# Editing a minibinder against an Actinoplanes ABM domain-containing protein

The target is an ABM domain-containing protein from Actinoplanes.

Target sequence: MAVFRILEATARPGAVARLSDLVVRQEQDIVARAPGIVFVQSLRSGDRVMAVSSWASVEDMQRYLDRPETGDFYRALPELLMGVPSVRTYEVISP

Starting binder: DEEDEEELEELFDELIDTIKDIYAKNRDFNDEDSPDQIKARKIAKKIVEIMGEDFEEEFENPLYAKKYPRVLLYFLKKAAKQ

The two are predicted to dock like this:
Amino acid sequence: MAVFRILEATARPGAVARLSDLVVRQEQDIVARAPGIVFVQSLRSGDRVMAVSSWASVEDMQRYLDRPETGDFYRALPELLMGVPSVRTYEVISP
Amino acid sequence: DEEDEEELEELFDELIDTIKDIYAKNRDFNDEDSPDQIKARKIAKKIVEIMGEDFEEEFENPLYAKKYPRVLLYFLKKAAKQ
């Protein structure tokens, strides 16, 4: 079943460039090359950064999430953020 | 006193590490009963007990805000409600 995963996070004052770089590098080096990836986009509005990814299956998404490199990405977030990030996963319901 | 200050600093360091483990292990942020979440809650509660319920005012101090990640406040507030 195809899914979208949306991570949204708000940077600490002065950290938006670092947060943006971290998110874009994770996208370019890891997510865009992951088996099952369908769509990726990193977005910003002010201090808010959004990472959007679409996966051919939940299983493919979960394999990406279980990678040690993905763990390193998430471990780096607390120092850059105002609060806990928002993560939502959506089932694709349109062709 | 001086021993409380040393204990408090150790508790903050431990809480920060625990939060990093939470982020690294539950990337959906959807399991508030994980061992790391329980550990974080216990540490946060000890910090609130030492600092008192006015702990939020300490995070307005620029030296404190520079030293400690803002996400710590989320966990301290959550522990203070209990």

All structures and binding outcomes here are computed predictions, not measurements.

## Helix 1 and the adjoining loop

Binder loop residue R27 lies against target L65, T70 and Y74, hydrogen-bonding to the L65 backbone and, through its own backbone, to target R5. Is any binding penalty predicted from R27K?

None; it brings a large bonus and becomes the parent sequence. Lysine keeps the same contacts, so they do not explain the gain.

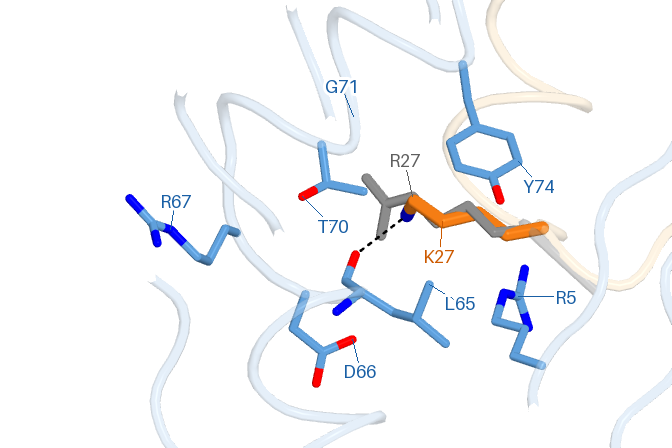
R27K beside target R5, L65, T70 and Y74, with the old side chain gray, the new one orange and target residues blue. Dashes in these pictures mark polar contacts in a single prediction; a bond that most other predictions lack is treated as absent in the text.

Binder K27 now occupies that site. Should we expect K27I to boost binding?

No, expect a steep decline, with no reliable placement on the target. Short, branched isoleucine probably cannot replace a long side chain whose polar tip reaches the target's L65 backbone.

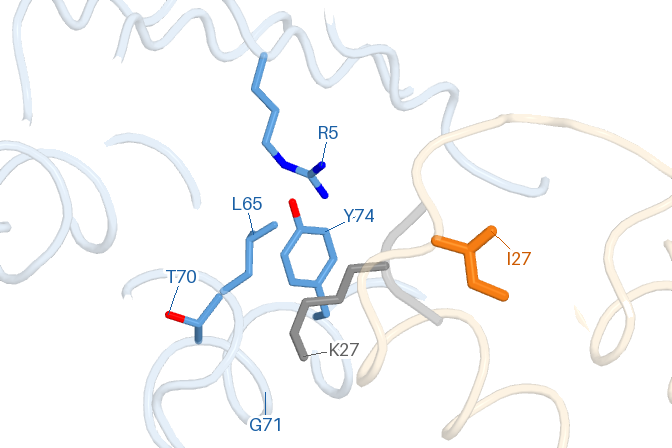
K27I with target R5, L65, T70 and Y74.

Binder Y23, in helix 1, meets target Y74, L77, P78 and P85, while loop residue F29 covers target Y74, V84, P85 and V87. Does the Y23F+F29I mutant hold on more tightly in the model?

Seemingly not; its grip loosens. F23 keeps its partners, but I29 reaches only P85, and binder D28 loses its salt bridge to target R5. The missing ring at 29 is the likelier cause, though neither edit is isolated.

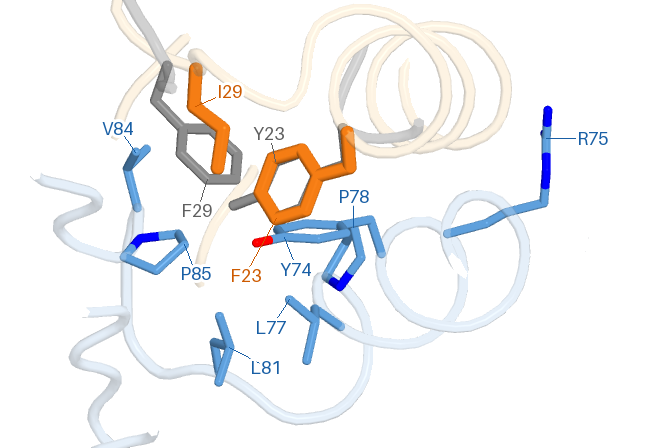
Y23F+F29I with target Y74, L77, P78, V84 and P85.

Binder D21, in helix 1, forms a salt bridge with target R75. Does D21P gain or lose predicted affinity relative to the parent sequence?

It loses a great deal, and the docking becomes uncertain. Proline removes the charge and cannot donate a helical backbone hydrogen bond, so it may distort the helix too.

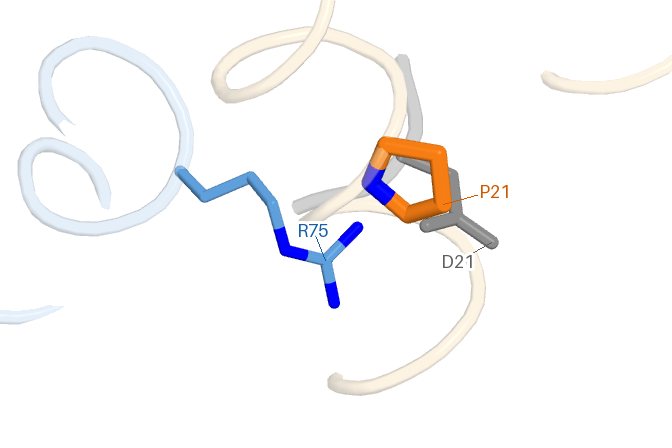
D21P laid onto the earlier design's pose, near target R75.

Binder I19, in helix 1, rests on target P78, and R70, in helix 5, on target M82. Any predicted penalty from I19T+R70K?

Yes, a heavy one. K70 still meets M82, but T19 only grazes P78, and binder V71 and Y74 lose target G83 and V84, respectively. Smaller, more polar threonine may weaken the hydrophobic contact, although the edits are not tested separately.

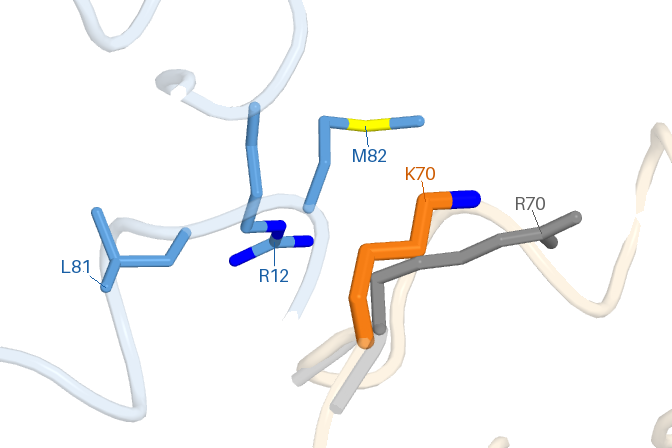
R70K with target R12, L81 and M82.

Binder A24, in helix 1, sits against target R75. Should we expect a boost from A24L?

No, expect a sharp decline, with no dependable binding arrangement. The helix probably approaches too closely here to accommodate leucine.

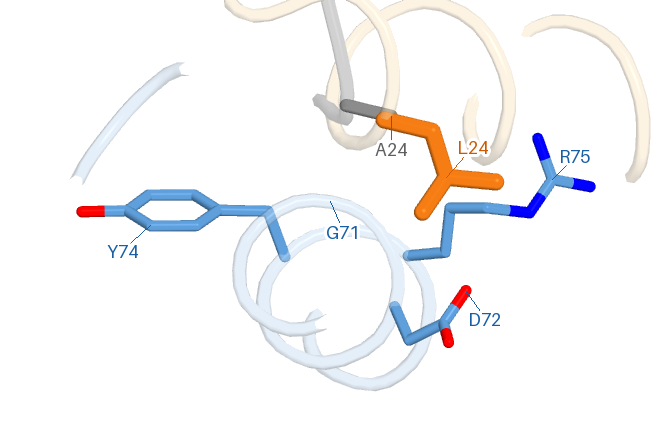
A24L laid onto the earlier design's pose, near target G71, Y74 and R75.

## Helices 4 and 5 and the loop contacts

Binder K66, in helix 4, brushes target R12, while R70 leans on target M82. Is K66Q+R70Q modelled to hold on more tightly?

Seemingly not; its grip stays similar, and the parent sequence stands. The glutamines make the same contacts, suggesting that neither positive charge is essential.

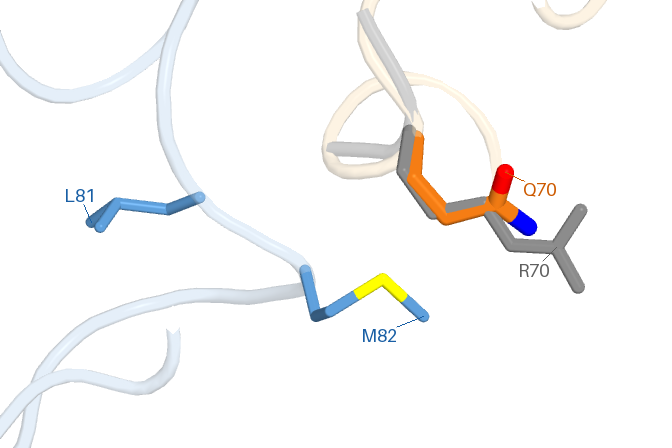
R70Q beside target L81 and M82.

Binder V71, in helix 5, nestles against target P78 and G83. Does V71W gain or lose computed affinity?

It loses affinity. Tryptophan keeps P78 and hydrogen-bonds to its backbone, but gives up G83. Binder Y23, P69 and Y74 also lose target Y74, E79 and V84, respectively, so the large ring probably pushes the surfaces apart.

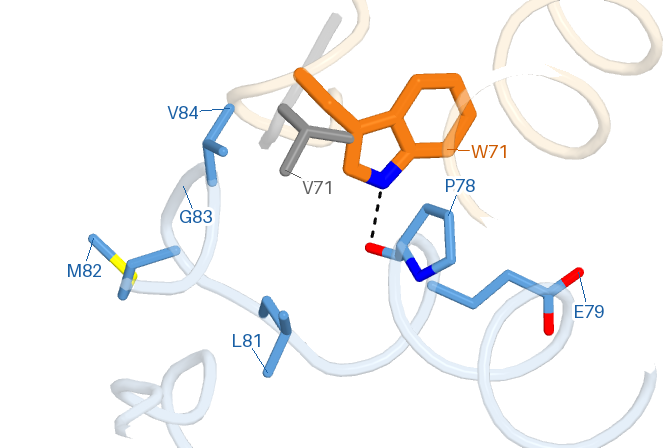
V71W with target P78, E79, G83 and V84.

Binder K27 lies along target L65, T70 and Y74, while the binder's own Y74, in helix 5, touches target V84. Any predicted penalty from K27R+Y74D?

None, and no bonus either, so neither edit is kept. R27 adds a hydrogen bond to the target's R67 backbone, D74 has no lasting contact, and binder Y23 loses target Y74. Restoring arginine might have been expected to undo the earlier gain. The edits could offset each other, but the contacts do not explain how.

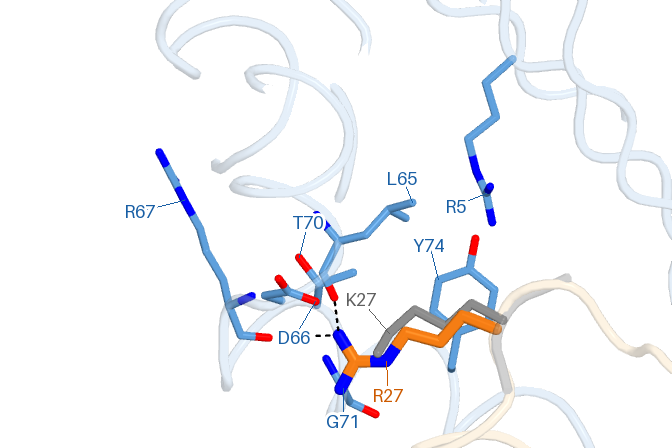
K27R with target R5, L65, R67, T70 and Y74.

Binder loop residue D28 pairs with target R5. Should we expect D28E to boost binding?

No, expect little change, and D28 stays. Glutamate preserves the salt bridge, its extra length apparently accommodated by flexible side chains.

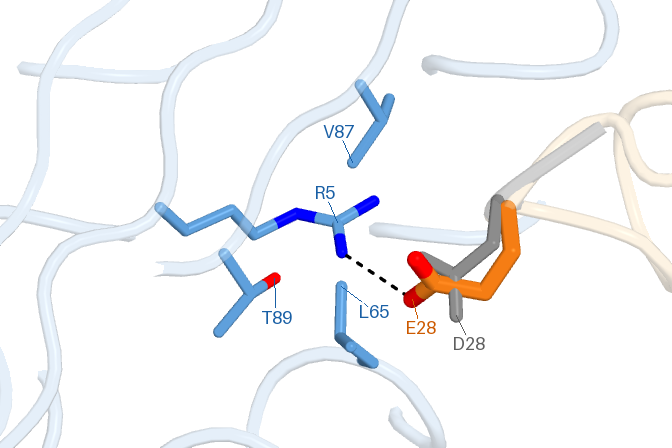
D28E with target R5, L65 and V87.

Binder R70 borders target M82. Does R70F tighten the modelled grip?

Seemingly not; it stays similar, and the edit is dropped. Phenylalanine also contacts M82, while binder Y74 loses target V84. An aromatic ring seems to offer no net advantage here.

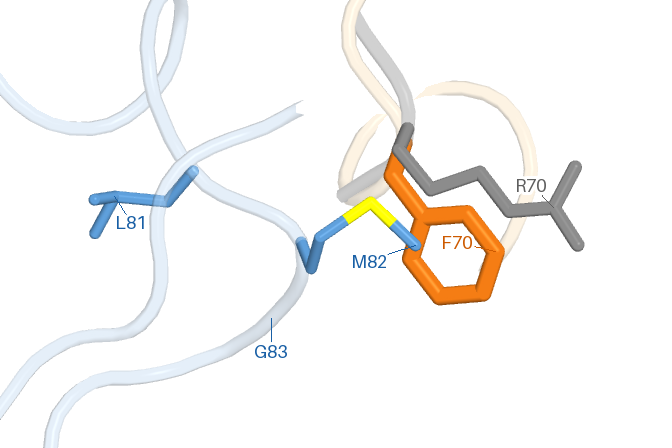
R70F with target L81, M82 and G83.

## Around target residues 74 to 87

Binder I16, in helix 1, only skims target E79. Does I16M gain or lose predicted affinity?

Neither; affinity is about the same, and I16 remains. Methionine reaches both target P78 and E79, but these contacts may be too peripheral to matter.

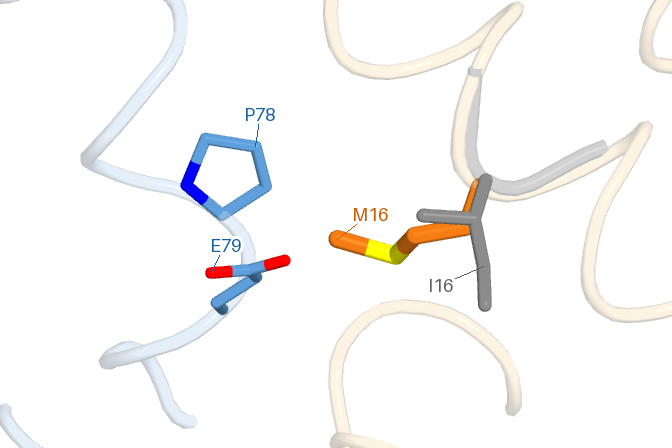
I16M with target P78 and E79.

Binder Y23 contacts target Y74, L77, P78 and P85, and V71 contacts target P78 and G83. Any predicted penalty from Y23F+V71I?

None; it is a bonus, and this mutant becomes the parent sequence. F23 adds target L81 and V84, while I71 keeps its partners and gains a backbone-to-backbone hydrogen bond with L81. Binder R70, Y74 and F75 newly reach target R12, G83 and V84, respectively. Removing a hydroxyl and slightly enlarging valine may improve the hydrophobic fit. Neither edit can take sole credit, and Y23F earlier appeared in a mutant that fared worse.

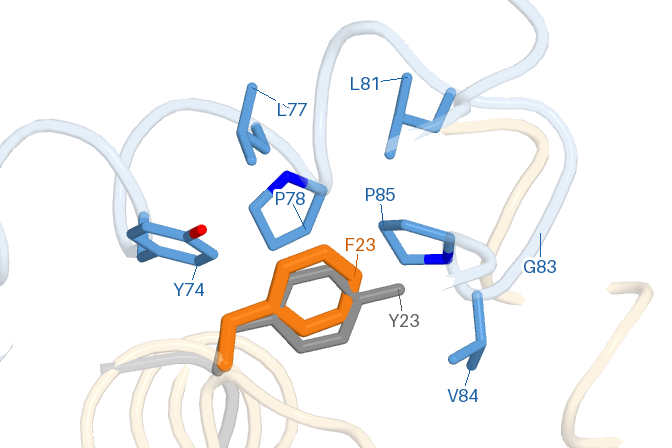
Y23F with target Y74, L77, P78, L81, V84 and P85.

Binder D28 forms its salt bridge with target R5, and binder Y74 now spans target G83 and V84. Should we expect a boost from D28F+Y74M?

No, expect no real change, so the parent sequence stays. F28 trades the salt bridge for target M61 and L65, M74 keeps only V84, and binder F75 loses V84. The new hydrophobic contacts may compensate for the losses.

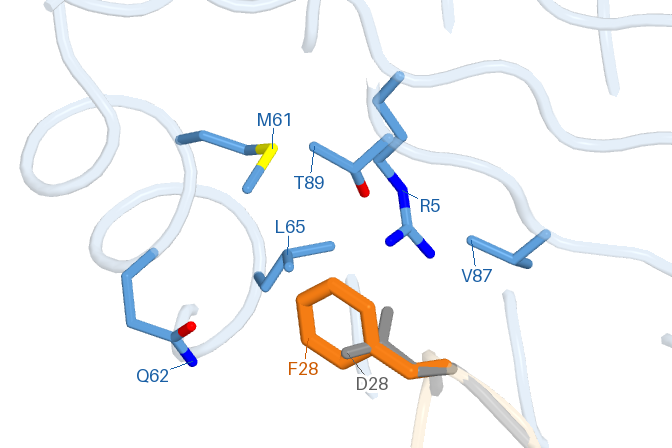
D28F with target R5, M61 and L65.

In helix 5, binder R70 touches target R12 and M82, while L76 has no persistent target partner. Does R70P+L76M hold on more tightly in the model?

Seemingly not; its grip stays similar, and neither edit is retained. P70 keeps both contacts, M76 remains unengaged, and binder P69 loses target E79. Proline is probably tolerated because position 70 begins the helix, where no backbone hydrogen-bond donor is needed.

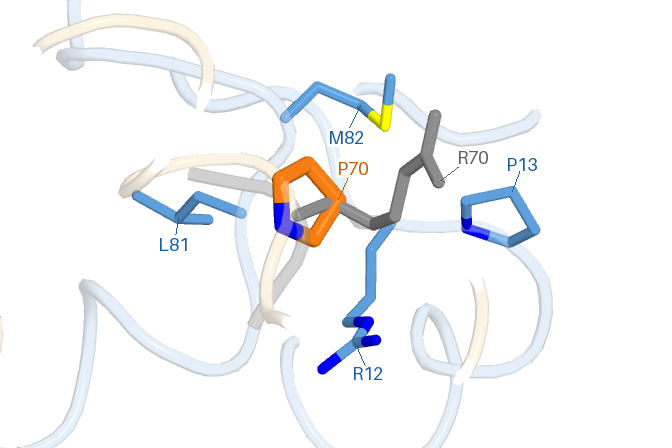
R70P with target R12, L81 and M82.

Binder D17, in helix 1, makes no consistent contact with the target. Does D17E gain or lose computed affinity?

Neither; affinity is conserved, and D17 stays. Glutamate reaches target R75 and forms a salt bridge, which may add little because binder D21 already pairs with that arginine.

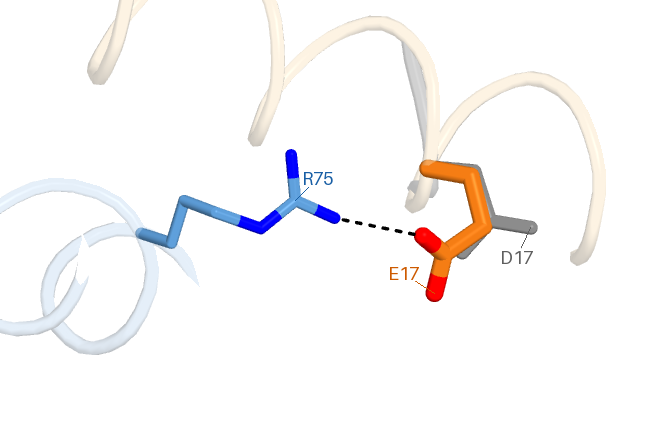
D17E with target R75.

Binder F29 covers target Y74, V84, P85 and V87, and R70 meets target R12 and M82. Any predicted penalty from F29K+R70E?

Yes, a large one. K29 retains only V84 and P85, and E70 only M82. Binder F23, K27 and Y74 lose target L81, R5 and G83, respectively, while binder A24, A65 and I71 gain target G71, R12 and V84, suggesting a shifted fit. Since position 70 tolerates several substitutions, putting a charge on the hydrophobic patch under 29 is the likelier problem, though E70 may contribute.

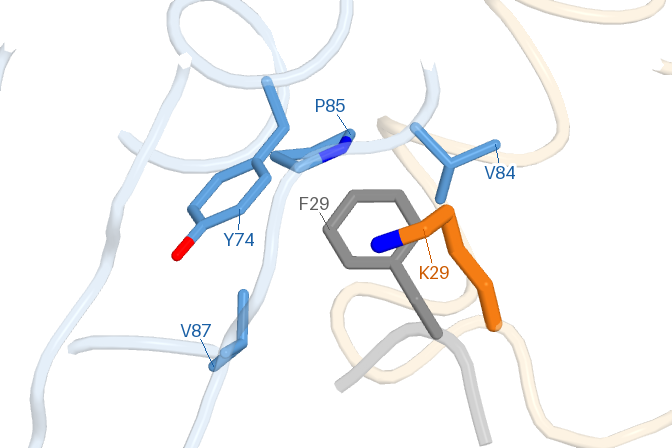
F29K with target Y74, V84, P85 and V87.

Binder I19 rests on target P78, with F29 on the neighbouring hydrophobic patch. Should we expect I19Y+F29M to boost binding?

No, expect a severe decline, with no trustworthy model of the complex. Tyrosine may crowd P78, and methionine lacks phenylalanine's broad, flat face; either or both could be responsible.

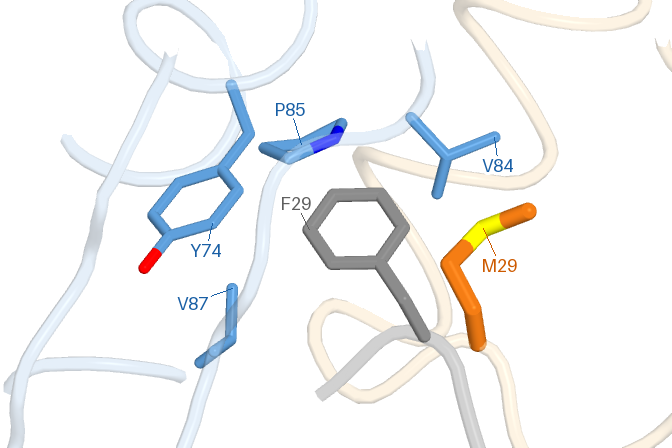
F29M with target Y74, V84, P85 and V87.

## The whole interface

The best design carries Y23F+R27K+V71I. It is predicted to bind far better than the start, with a confidently modelled interface.

Final binder: DEEDEEELEELFDELIDTIKDIFAKNKDFNDEDSPDQIKARKIAKKIVEIMGEDFEEEFENPLYAKKYPRILLYFLKKAAKQ

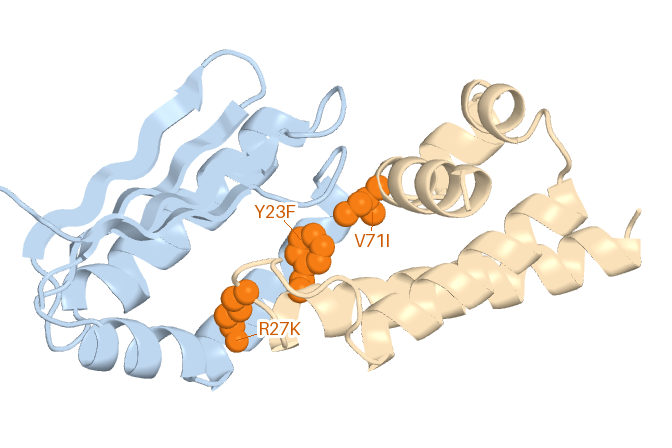
The final complex, with the target pale blue, the binder pale orange and side chains that differ from the start as orange spheres.

The predictions favor a close hydrophobic fit over target Y74, L77, P78 and L81 through V87, supplied by binder I19, F23, F29 and I71. Position 29 appears to need its aromatic ring, and positions 19 and 71 medium-sized aliphatic side chains, although edits at 19 and 29 always came paired with another. Position 27 favors a long, positively charged side chain reaching the target's L65 backbone, with lysine preferred when the edit is made alone. Near target R75, the models favor a small residue at 24 and an intact helix at 21, where aspartate supplies a salt bridge.

Binder positions 16, 17, 28, 70 and 74 tolerate some variety, and extra contacts there bring no predicted gain by themselves. The predictions argue against isoleucine at 27, proline at 21, added bulk at 24, tryptophan at 71, and giving up I19 or F29.